Antibody mutations at the thioredoxin domain of DsbD

The antibody covers a patch of loops and flanking helices on the thioredoxin domain of DsbD, a thiol:disulfide interchange protein from Pseudomonas fluorescens. This surface mixes nonpolar side chains, charged groups and exposed backbone.

Target sequence: VTAHDAFTTVKSPAELQGALDSARAQGQWVLLDYYADWCVSCKIMEKTVFGQPQVLEALKDVRLLRLDVTLDNADGRELLSRYKVPGPPSMLWIGPDGSERRSQRITGEVDANAFLQRWTQTRE

Starting antibody Fv: VH: QITLKESGPTLVKPTQTLTLTCSFSGFSLNTDGVGVGWIRQPPGKALEWLALIIYDLDPIHTTSLKTRLTISKDTSKNQVVLTMTNMDPVDTATYYCARSGLLDGSGSRPFDIWGQGTTVTVSS VL: ELVLTQPPSVSAAPGQKVTISCSGSSSIFGWFRVSWYQQLPGTAPKLLIYDNNKRPSGIPDRFSGSKSGTSATLGITGLQTGDEADYYCGTRDNRSGLHVFGGGTELTVL

Folding the sequences together gives this model.
């Protein structure tokens, strides 16, 4: 299973809200992954974090949403504005209650061990 | 012990292509998320980052020189090669290769180990 | 394109403290981490500080770093004549992967 297979891509505010509502209804944790095709650090982490079996196993019960902001359009700007994110790579944790665990954001590139450590801290 | 060493011609004529080799030991490019970058320094001037190669990803080049630079690797020989076309006297500089890694799993990717540098003069 | 601005030179007497600033031309710099490099005369640069304030093994604690918003600072206490060098800040754009260095600061110990 690749990161492309595990992530559901979201390109609009309406798609994001629908996915968040569905995850909350099911009591799921959500990982929001701000991504763009031009983001080199995003491509590095695709291989070094989300391409790692131990990371995918740790995330198996987490709703994985990729917020695609490749195009500089109104929808992408609104996706960024919603959580006050300046750009990719940014990874946010939304709890089963629908609230973000803001202190646990990952901004910028991390390796697999640092990512897993953050997830462990987040779910406590 | 980690080391890097630059090799190549020390004198090049204008319009010629410069090829520099970085030979390293004590680490491997295909593991641990490390890369090799090239940095140059004209005499009496500031450091200028040129390029970076990491994993199997497309190389990254400084924007202003992107059309003149090629960086490639030979993992079996522990070498990285920088090629720079259409050399000009303003390209006279000391050229360094350096390791770029995630120290403590964080994505800053500092250049933590440097070669001694090789001085290239571009003169007619 | 992000530009990192440093003062061209600073000076202080042995035993004193000096700070060297590094300012980013864009607010996006607030989201990146800063490294500092020391270049002694005639030598390759050496990493002094990474991730804004961390020291690699072997760097004495009289070297320190901090970053707030779009400004970063290298601090050096207990100045020694051997600290006379050029100092560079550097960063990596987390999005593009591009690296950039500041223009460098020449430290003179008088």

Antibody residues carry H: or L: for the heavy or light chain, target residues have no prefix, and numbering is sequential along each chain. All structures and binding effects here are computed, not measured. Each round is compared with the working design, the best one so far.

Round 1. What do H:Tyr55Gln, H:Ser106Tyr and H:Gly107Lys do to binding? Result: They are predicted to weaken it, and the starting design stays. Beforehand, H:Tyr55 rests against Lys47 and Thr48, and H:Gly107 shares a backbone hydrogen bond with Glu109. Losing the ring or crowding that bond may hurt, but the variant cannot be placed reliably on the target.

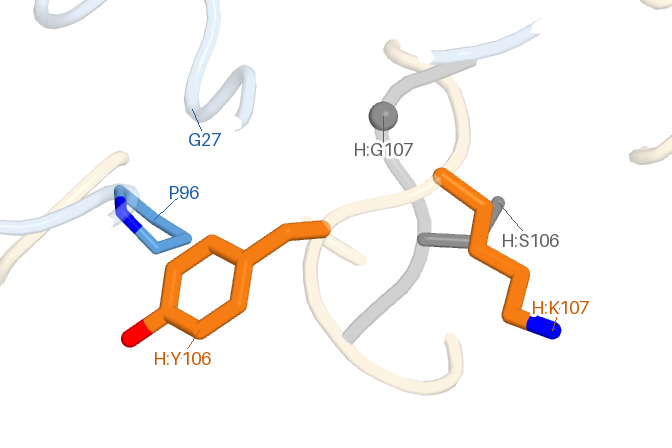
H:Ser106Tyr and H:Gly107Lys with Gly27 and Pro96, the old binder overlaid on the new pose (old side chains gray, new ones orange, target residues blue). Each close-up shows one of several predicted models, with close polar atoms joined by dashes; the text counts only contacts that most of the models share.

Round 2. How does the variant with H:Leu57Phe, H:Ser106Tyr and L:Gly30Val bind compared with the working design? Result: It is predicted to bind more tightly, and all three mutations are kept. In CDR-H2, H:Phe57 retains leucine's contact with Ile44 and adds Lys47. In CDR-H3, where serine only grazes Glu109, H:Tyr106 lies against Val110 and Ala114 and hydrogen bonds to Arg118. Neither residue at L:30 makes a lasting contact, so the two rings probably supply the gain.

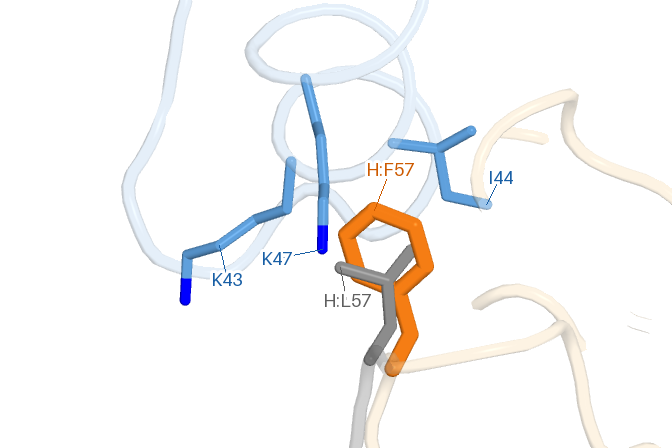
H:Leu57Phe with Lys43, Ile44 and Lys47.

Round 3. Do H:Gly105Asp, L:Trp31Tyr and L:Asn94Phe leave affinity intact? Result: No, predicted affinity drops sharply, and the set is discarded. In the working design, the backbone of H:Gly105 bonds to Asp111, L:Trp31 covers Pro86 and Thr107, and L:Asn94 bonds to Ser41. The new pose is uncertain, but an aspartate beside Asp111 could be repelled.

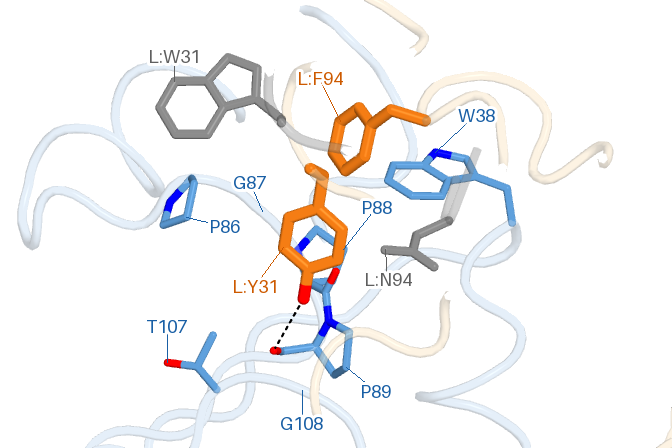
L:Trp31Tyr and L:Asn94Phe with Trp38, Pro86, Pro89 and Thr107, the old binder overlaid on the new pose.

Round 4. Is binding preserved, improved or reduced following H:Asp32Arg, H:Leu102Ile and L:Arg33Tyr? Result: Greatly reduced in the prediction, so none is kept. H:Leu102 lies across Glu109, Val110 and Asp111, while the other two positions contribute little direct contact. Isoleucine branches closer to the backbone and may fit this stretch poorly, though no dependable pose confirms it.

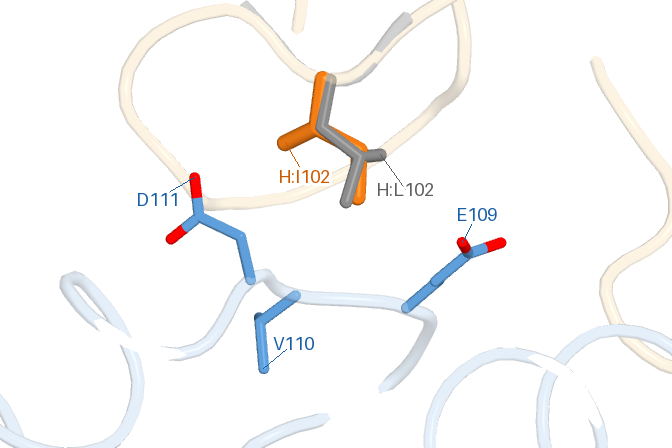
H:Leu102Ile with Glu109, Val110 and Asp111.

Round 5. Would adopting H:Phe57Val, H:Gly105Ile and H:Arg109Asn improve the working design? Result: No, it is a large predicted setback, and they are dropped. Neutral asparagine cannot reproduce the salt bridge from H:Arg109 to Glu109. Valine also offers Ile44 and Lys47 less surface, and isoleucine may strain the backbone that bonds to Asp111. The new contacts are unresolved.

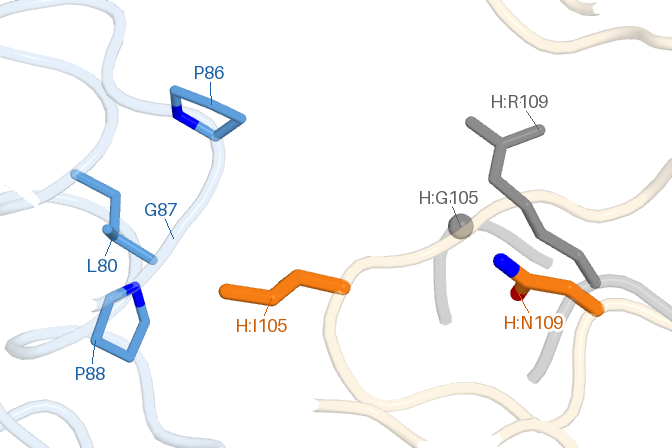
H:Gly105Ile and H:Arg109Asn with Leu80, Pro86, Gly87 and Pro88, the old binder overlaid on the new pose.

Round 6. Do H:Thr31Val, H:Arg109Ser and L:Asn94Tyr improve or worsen binding? Result: They worsen predicted binding greatly and are not kept. H:Thr31 has no stable contact to lose. Likelier causes are the missing salt bridge from H:109 to Glu109 and a bulky ring where L:Asn94 bonds to Ser41, although the variant's placement is unclear.

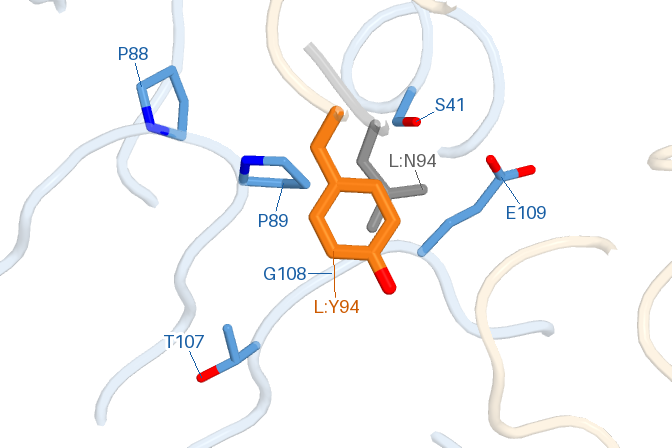
L:Asn94Tyr with Ser41, Pro88, Pro89 and Glu109.

Round 7. What do H:Gly33Asn, H:Asp104Tyr and L:Arg92Gly do to binding? Result: Modelled binding is much weaker, and the working design stands. The two heavy-chain positions are peripheral, whereas L:Arg92 both hydrogen bonds to Ser41 and pairs its charge with Glu109. No trustworthy pose emerges, but removing that side chain plausibly costs both links.

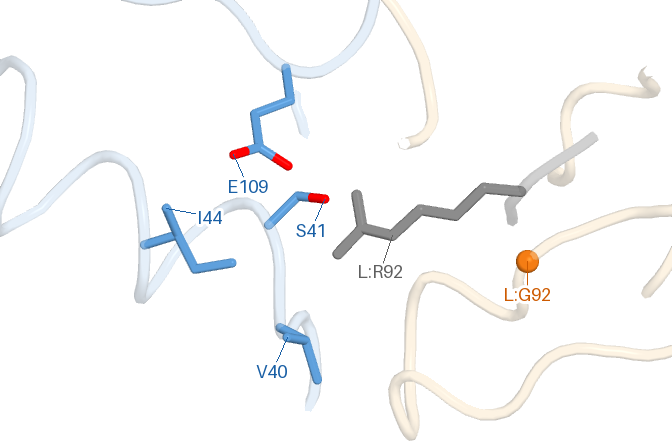
L:Arg92Gly with Val40, Ser41, Ile44 and Glu109.

Round 8. How does the variant with H:Phe57Ile, L:Trp31Tyr and L:Asn94Val compare with the working design? Result: It is predicted to bind more tightly and takes its place. H:Ile57 still meets Ile44 and Lys47, and L:Tyr31 keeps Pro86 but loses Thr107. In CDR-L3, L:Val94 preserves the backbone bonds to Ser41 and adds nonpolar contact with Pro89, a plausible source of the gain. L:Trp31Tyr also appears in round 3, so a losing set can contain a tolerable mutation.

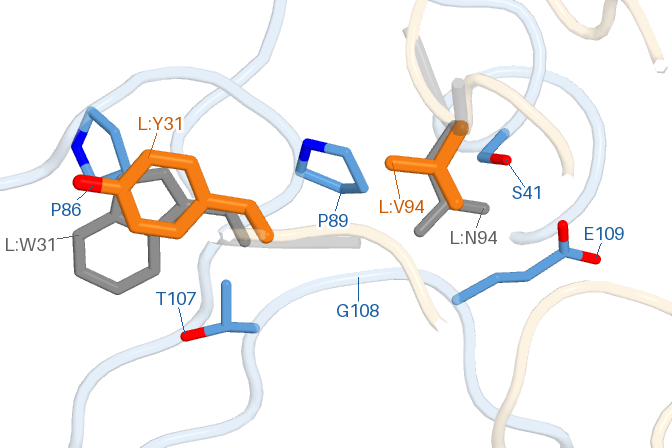
L:Asn94Val and L:Trp31Tyr with Ser41, Pro86, Pro89 and Thr107.

Round 9. Do H:Gly105Pro, H:Tyr106Leu and L:Arg95Tyr leave affinity intact? Result: No, computed affinity falls steeply, and the set is dropped. Proline may distort the backbone that bonds to Asp111, and leucine lacks tyrosine's hydroxyl for Arg118. L:Arg95 leans on Trp38 and bonds to the backbone of Val40, and the new pose is too uncertain to show whether tyrosine can do likewise.

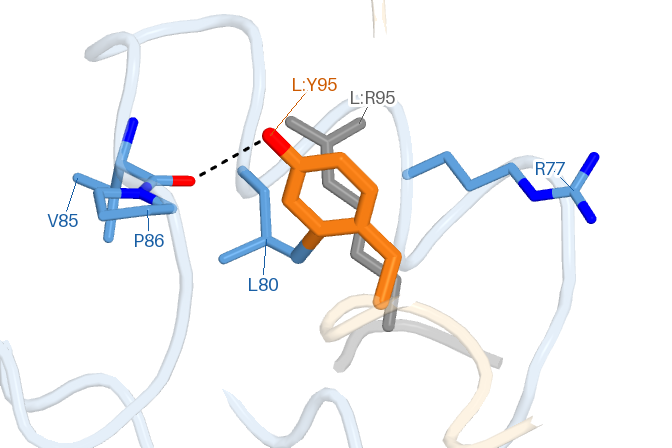
L:Arg95Tyr with Arg77, Leu80, Val85 and Pro86, the old binder overlaid on the new pose.

Round 10. Is binding preserved, improved or reduced following H:Gly33Asp and H:Arg109Trp? Result: Predicted binding is greatly reduced, and neither is kept. H:Gly33 only brushes Thr48, while H:Arg109 lies against Glu109 and forms a salt bridge with it. The new arrangement is unresolved, but tryptophan's bulk is probably no substitute for that charge.

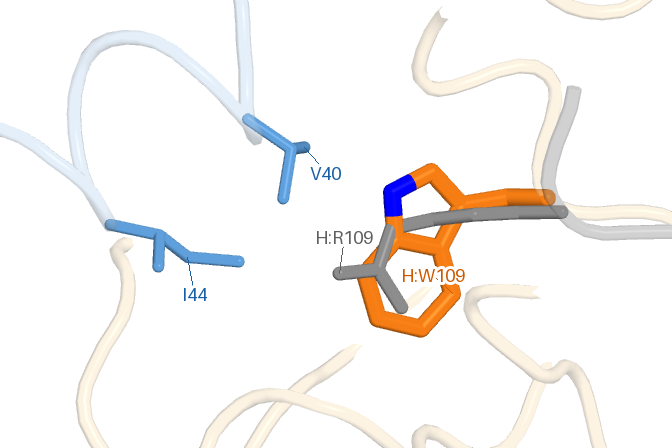
H:Arg109Trp with Val40 and Ile44, the old binder overlaid on the new pose.

Round 11. Would adopting H:Asp32Asn and L:Phe29Val improve the working design? Result: Yes, it is a predicted improvement, and both carry forward. In CDR-H1, where aspartate has no lasting contact, H:Asn32 rests on Thr48 and hydrogen bonds to its backbone, perhaps because an amide can donate a hydrogen. L:29 has no stable target contact before or after, yet L:Tyr31 gains Pro89 and Gly108, suggesting that CDR-L1 settles differently.

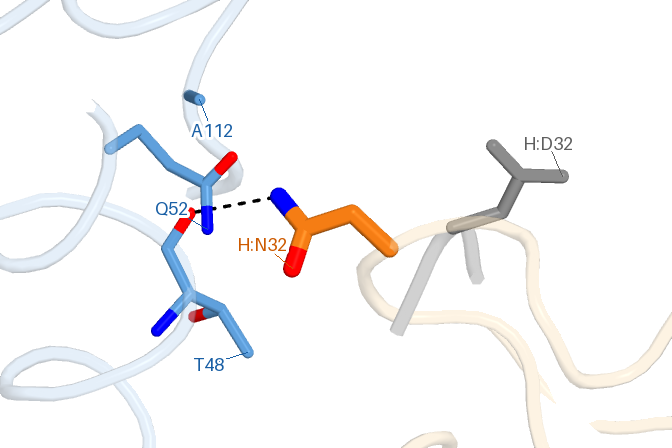
H:Asp32Asn with Thr48, Gln52 and Ala112.

Round 12. Do H:Asp56Gln, L:Arg92Leu and L:Gly97Trp improve or worsen binding? Result: They worsen modelled binding severely and are discarded. Leucine cannot make the polar links of L:Arg92 to Ser41 and Glu109. H:Asp56 and L:Gly97 merely skim Lys47 and Val40, respectively, though tryptophan might crowd the latter. Without a reliable pose, the cause remains an inference.

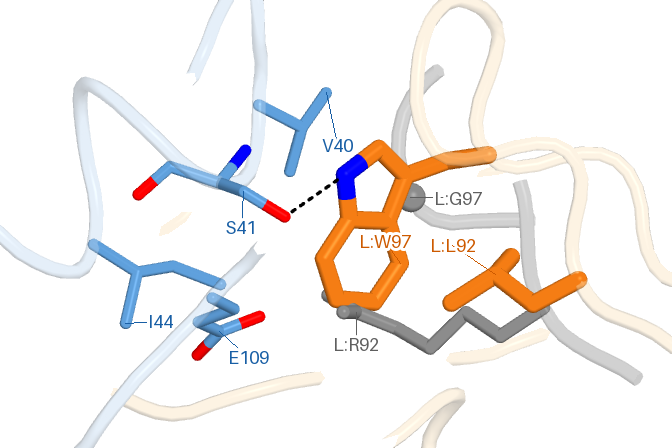
L:Gly97Trp and L:Arg92Leu with Val40, Ser41, Ile44 and Glu109.

Round 13. What do H:Gly33Phe, H:Arg109His and L:Arg95Leu do to binding? Result: They are predicted to weaken it and are not kept. H:Phe33 reaches Thr48 and Gln52, and L:Leu95 adds Cys39 and Pro88 while retaining Trp38 and Val40. However, H:Asn32 loses its hold on Thr48, and H:His109 offers Glu109 a hydrogen bond in place of the salt bridge. These losses appear to outweigh the added packing.

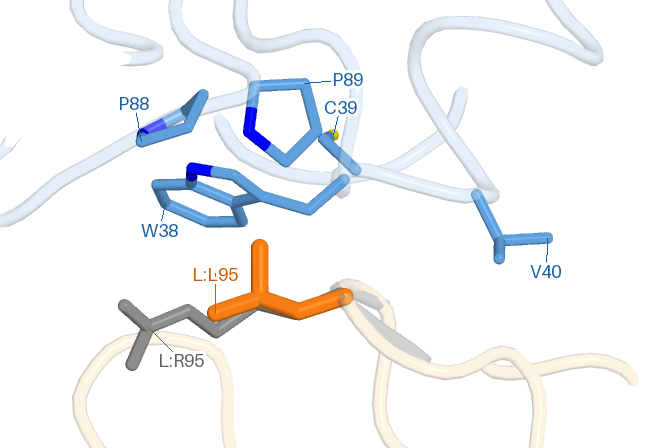
L:Arg95Leu with Trp38, Cys39, Val40 and Pro88.

Round 14. How does the variant with H:Asn32Gly, H:Gly105Leu and L:Gly97Ala bind compared with the working design? Result: It is predicted to bind far more weakly and is set aside. Glycine at H:32 removes the side chain that holds Thr48, leucine may disturb the backbone bond to Asp111, and alanine adds a methyl near Val40. The pose is too doubtful to separate these effects.

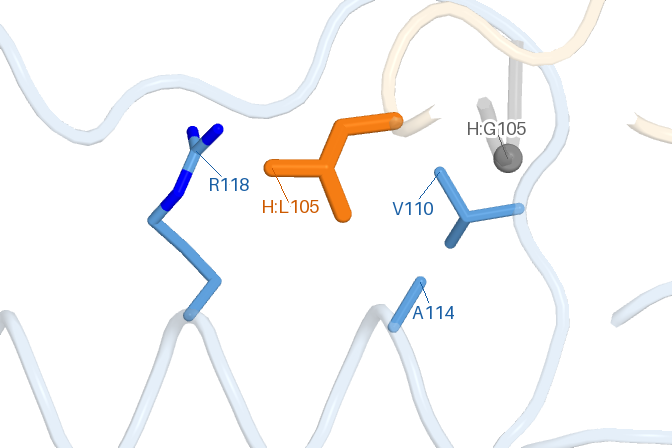
H:Gly105Leu with Val110, Ala114 and Arg118, the old binder overlaid on the new pose.

Round 15. Do H:Tyr106Ser, L:Val30Gly and L:Val94Asn, all returns to starting residues, leave affinity intact? Result: No, predicted affinity drops sharply, and the working design stays. H:Ser106 touches Val110 but loses Ala114 and Arg118. L:Asn94 gives up Pro89 and the bonds to Ser41, and L:Gly30 loses a glancing contact with Pro88. L:Tyr31 also leaves Pro89, and L:Arg95 loses its bond to Val40, suggesting that these contacts support one another.

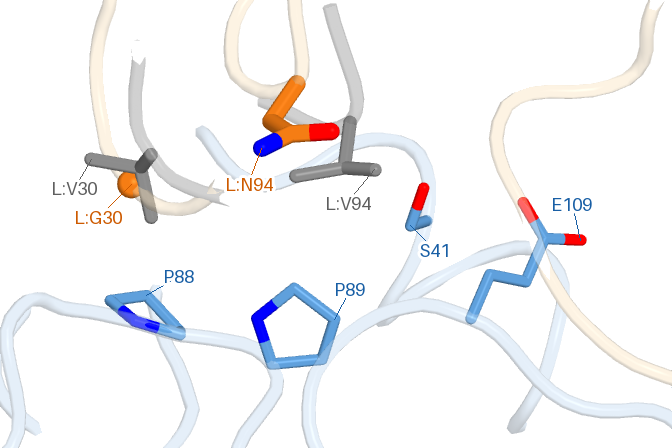
L:Val94Asn and L:Val30Gly with Ser41, Pro88, Pro89 and Glu109.

Round 16. Is binding preserved, improved or reduced following H:Gly105Asn, H:Gly107His and L:Ser96Phe? Result: Greatly reduced in the prediction, so none is kept. Two marginal positions gain contacts: H:His107 meets Gly108 and hydrogen bonds to Glu109, and L:Phe96 reaches Trp38. But H:Asn105 trades the Asp111 backbone bond for contact with Ala114, H:Leu102 loses Glu109 and Val110, and H:Asn32 loses its bond to Thr48. The larger side chains probably shift CDR-H3 out of position.

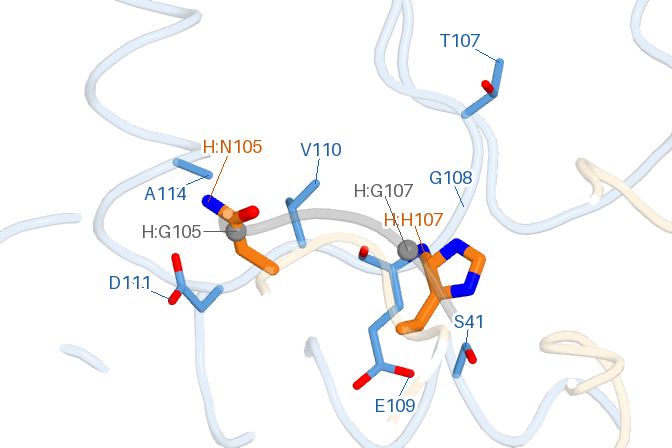
H:Gly105Asn and H:Gly107His with Gly108, Glu109, Asp111 and Ala114.

The best design is the one reached in round 11, which is predicted to bind far better than the start and has a confidently modelled interface. It carries H:Asp32Asn, H:Leu57Ile, H:Ser106Tyr, L:Phe29Val, L:Gly30Val, L:Trp31Tyr and L:Asn94Val.

Final sequence: VH: QITLKESGPTLVKPTQTLTLTCSFSGFSLNTNGVGVGWIRQPPGKALEWLALIIYDIDPIHTTSLKTRLTISKDTSKNQVVLTMTNMDPVDTATYYCARSGLLDGYGSRPFDIWGQGTTVTVSS VL: ELVLTQPPSVSAAPGQKVTISCSGSSSIVVYFRVSWYQQLPGTAPKLLIYDNNKRPSGIPDRFSGSKSGTSATLGITGLQTGDEADYYCGTRDVRSGLHVFGGGTELTVL

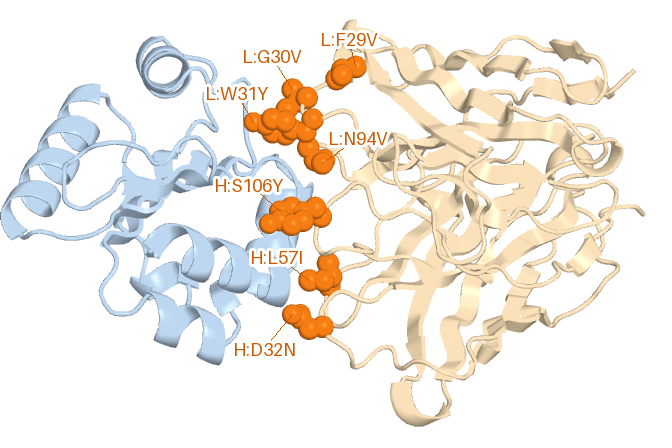
The final complex, with the target pale blue, the binder pale orange and side chains that differ from the start as orange spheres.

The predictions favor a binder that meets Glu109 with arginines at H:109 and L:92, lays H:Leu102 across Glu109 to Asp111, and keeps H:Gly105 for the backbone bond to Asp111. Around this core, they favor tyrosine at H:106 for Val110, Ala114 and Arg118, a neutral amide at H:32 for Thr48, and a sizeable nonpolar residue at H:57 for Ile44 and Lys47. In the light chain, L:Tyr31 and compact L:Val94 cover the proline-rich loop from Pro86 to Pro89, while the backbones of L:94 and L:95 hold Ser41 and Val40.

They disfavor replacing either arginine at Glu109, adding side chains at H:105 or H:107, placing aromatic rings at L:94, and gaining packing at the cost of existing polar links. Because every round combines mutations, these are patterns across variants, and no single mutation's effect is isolated.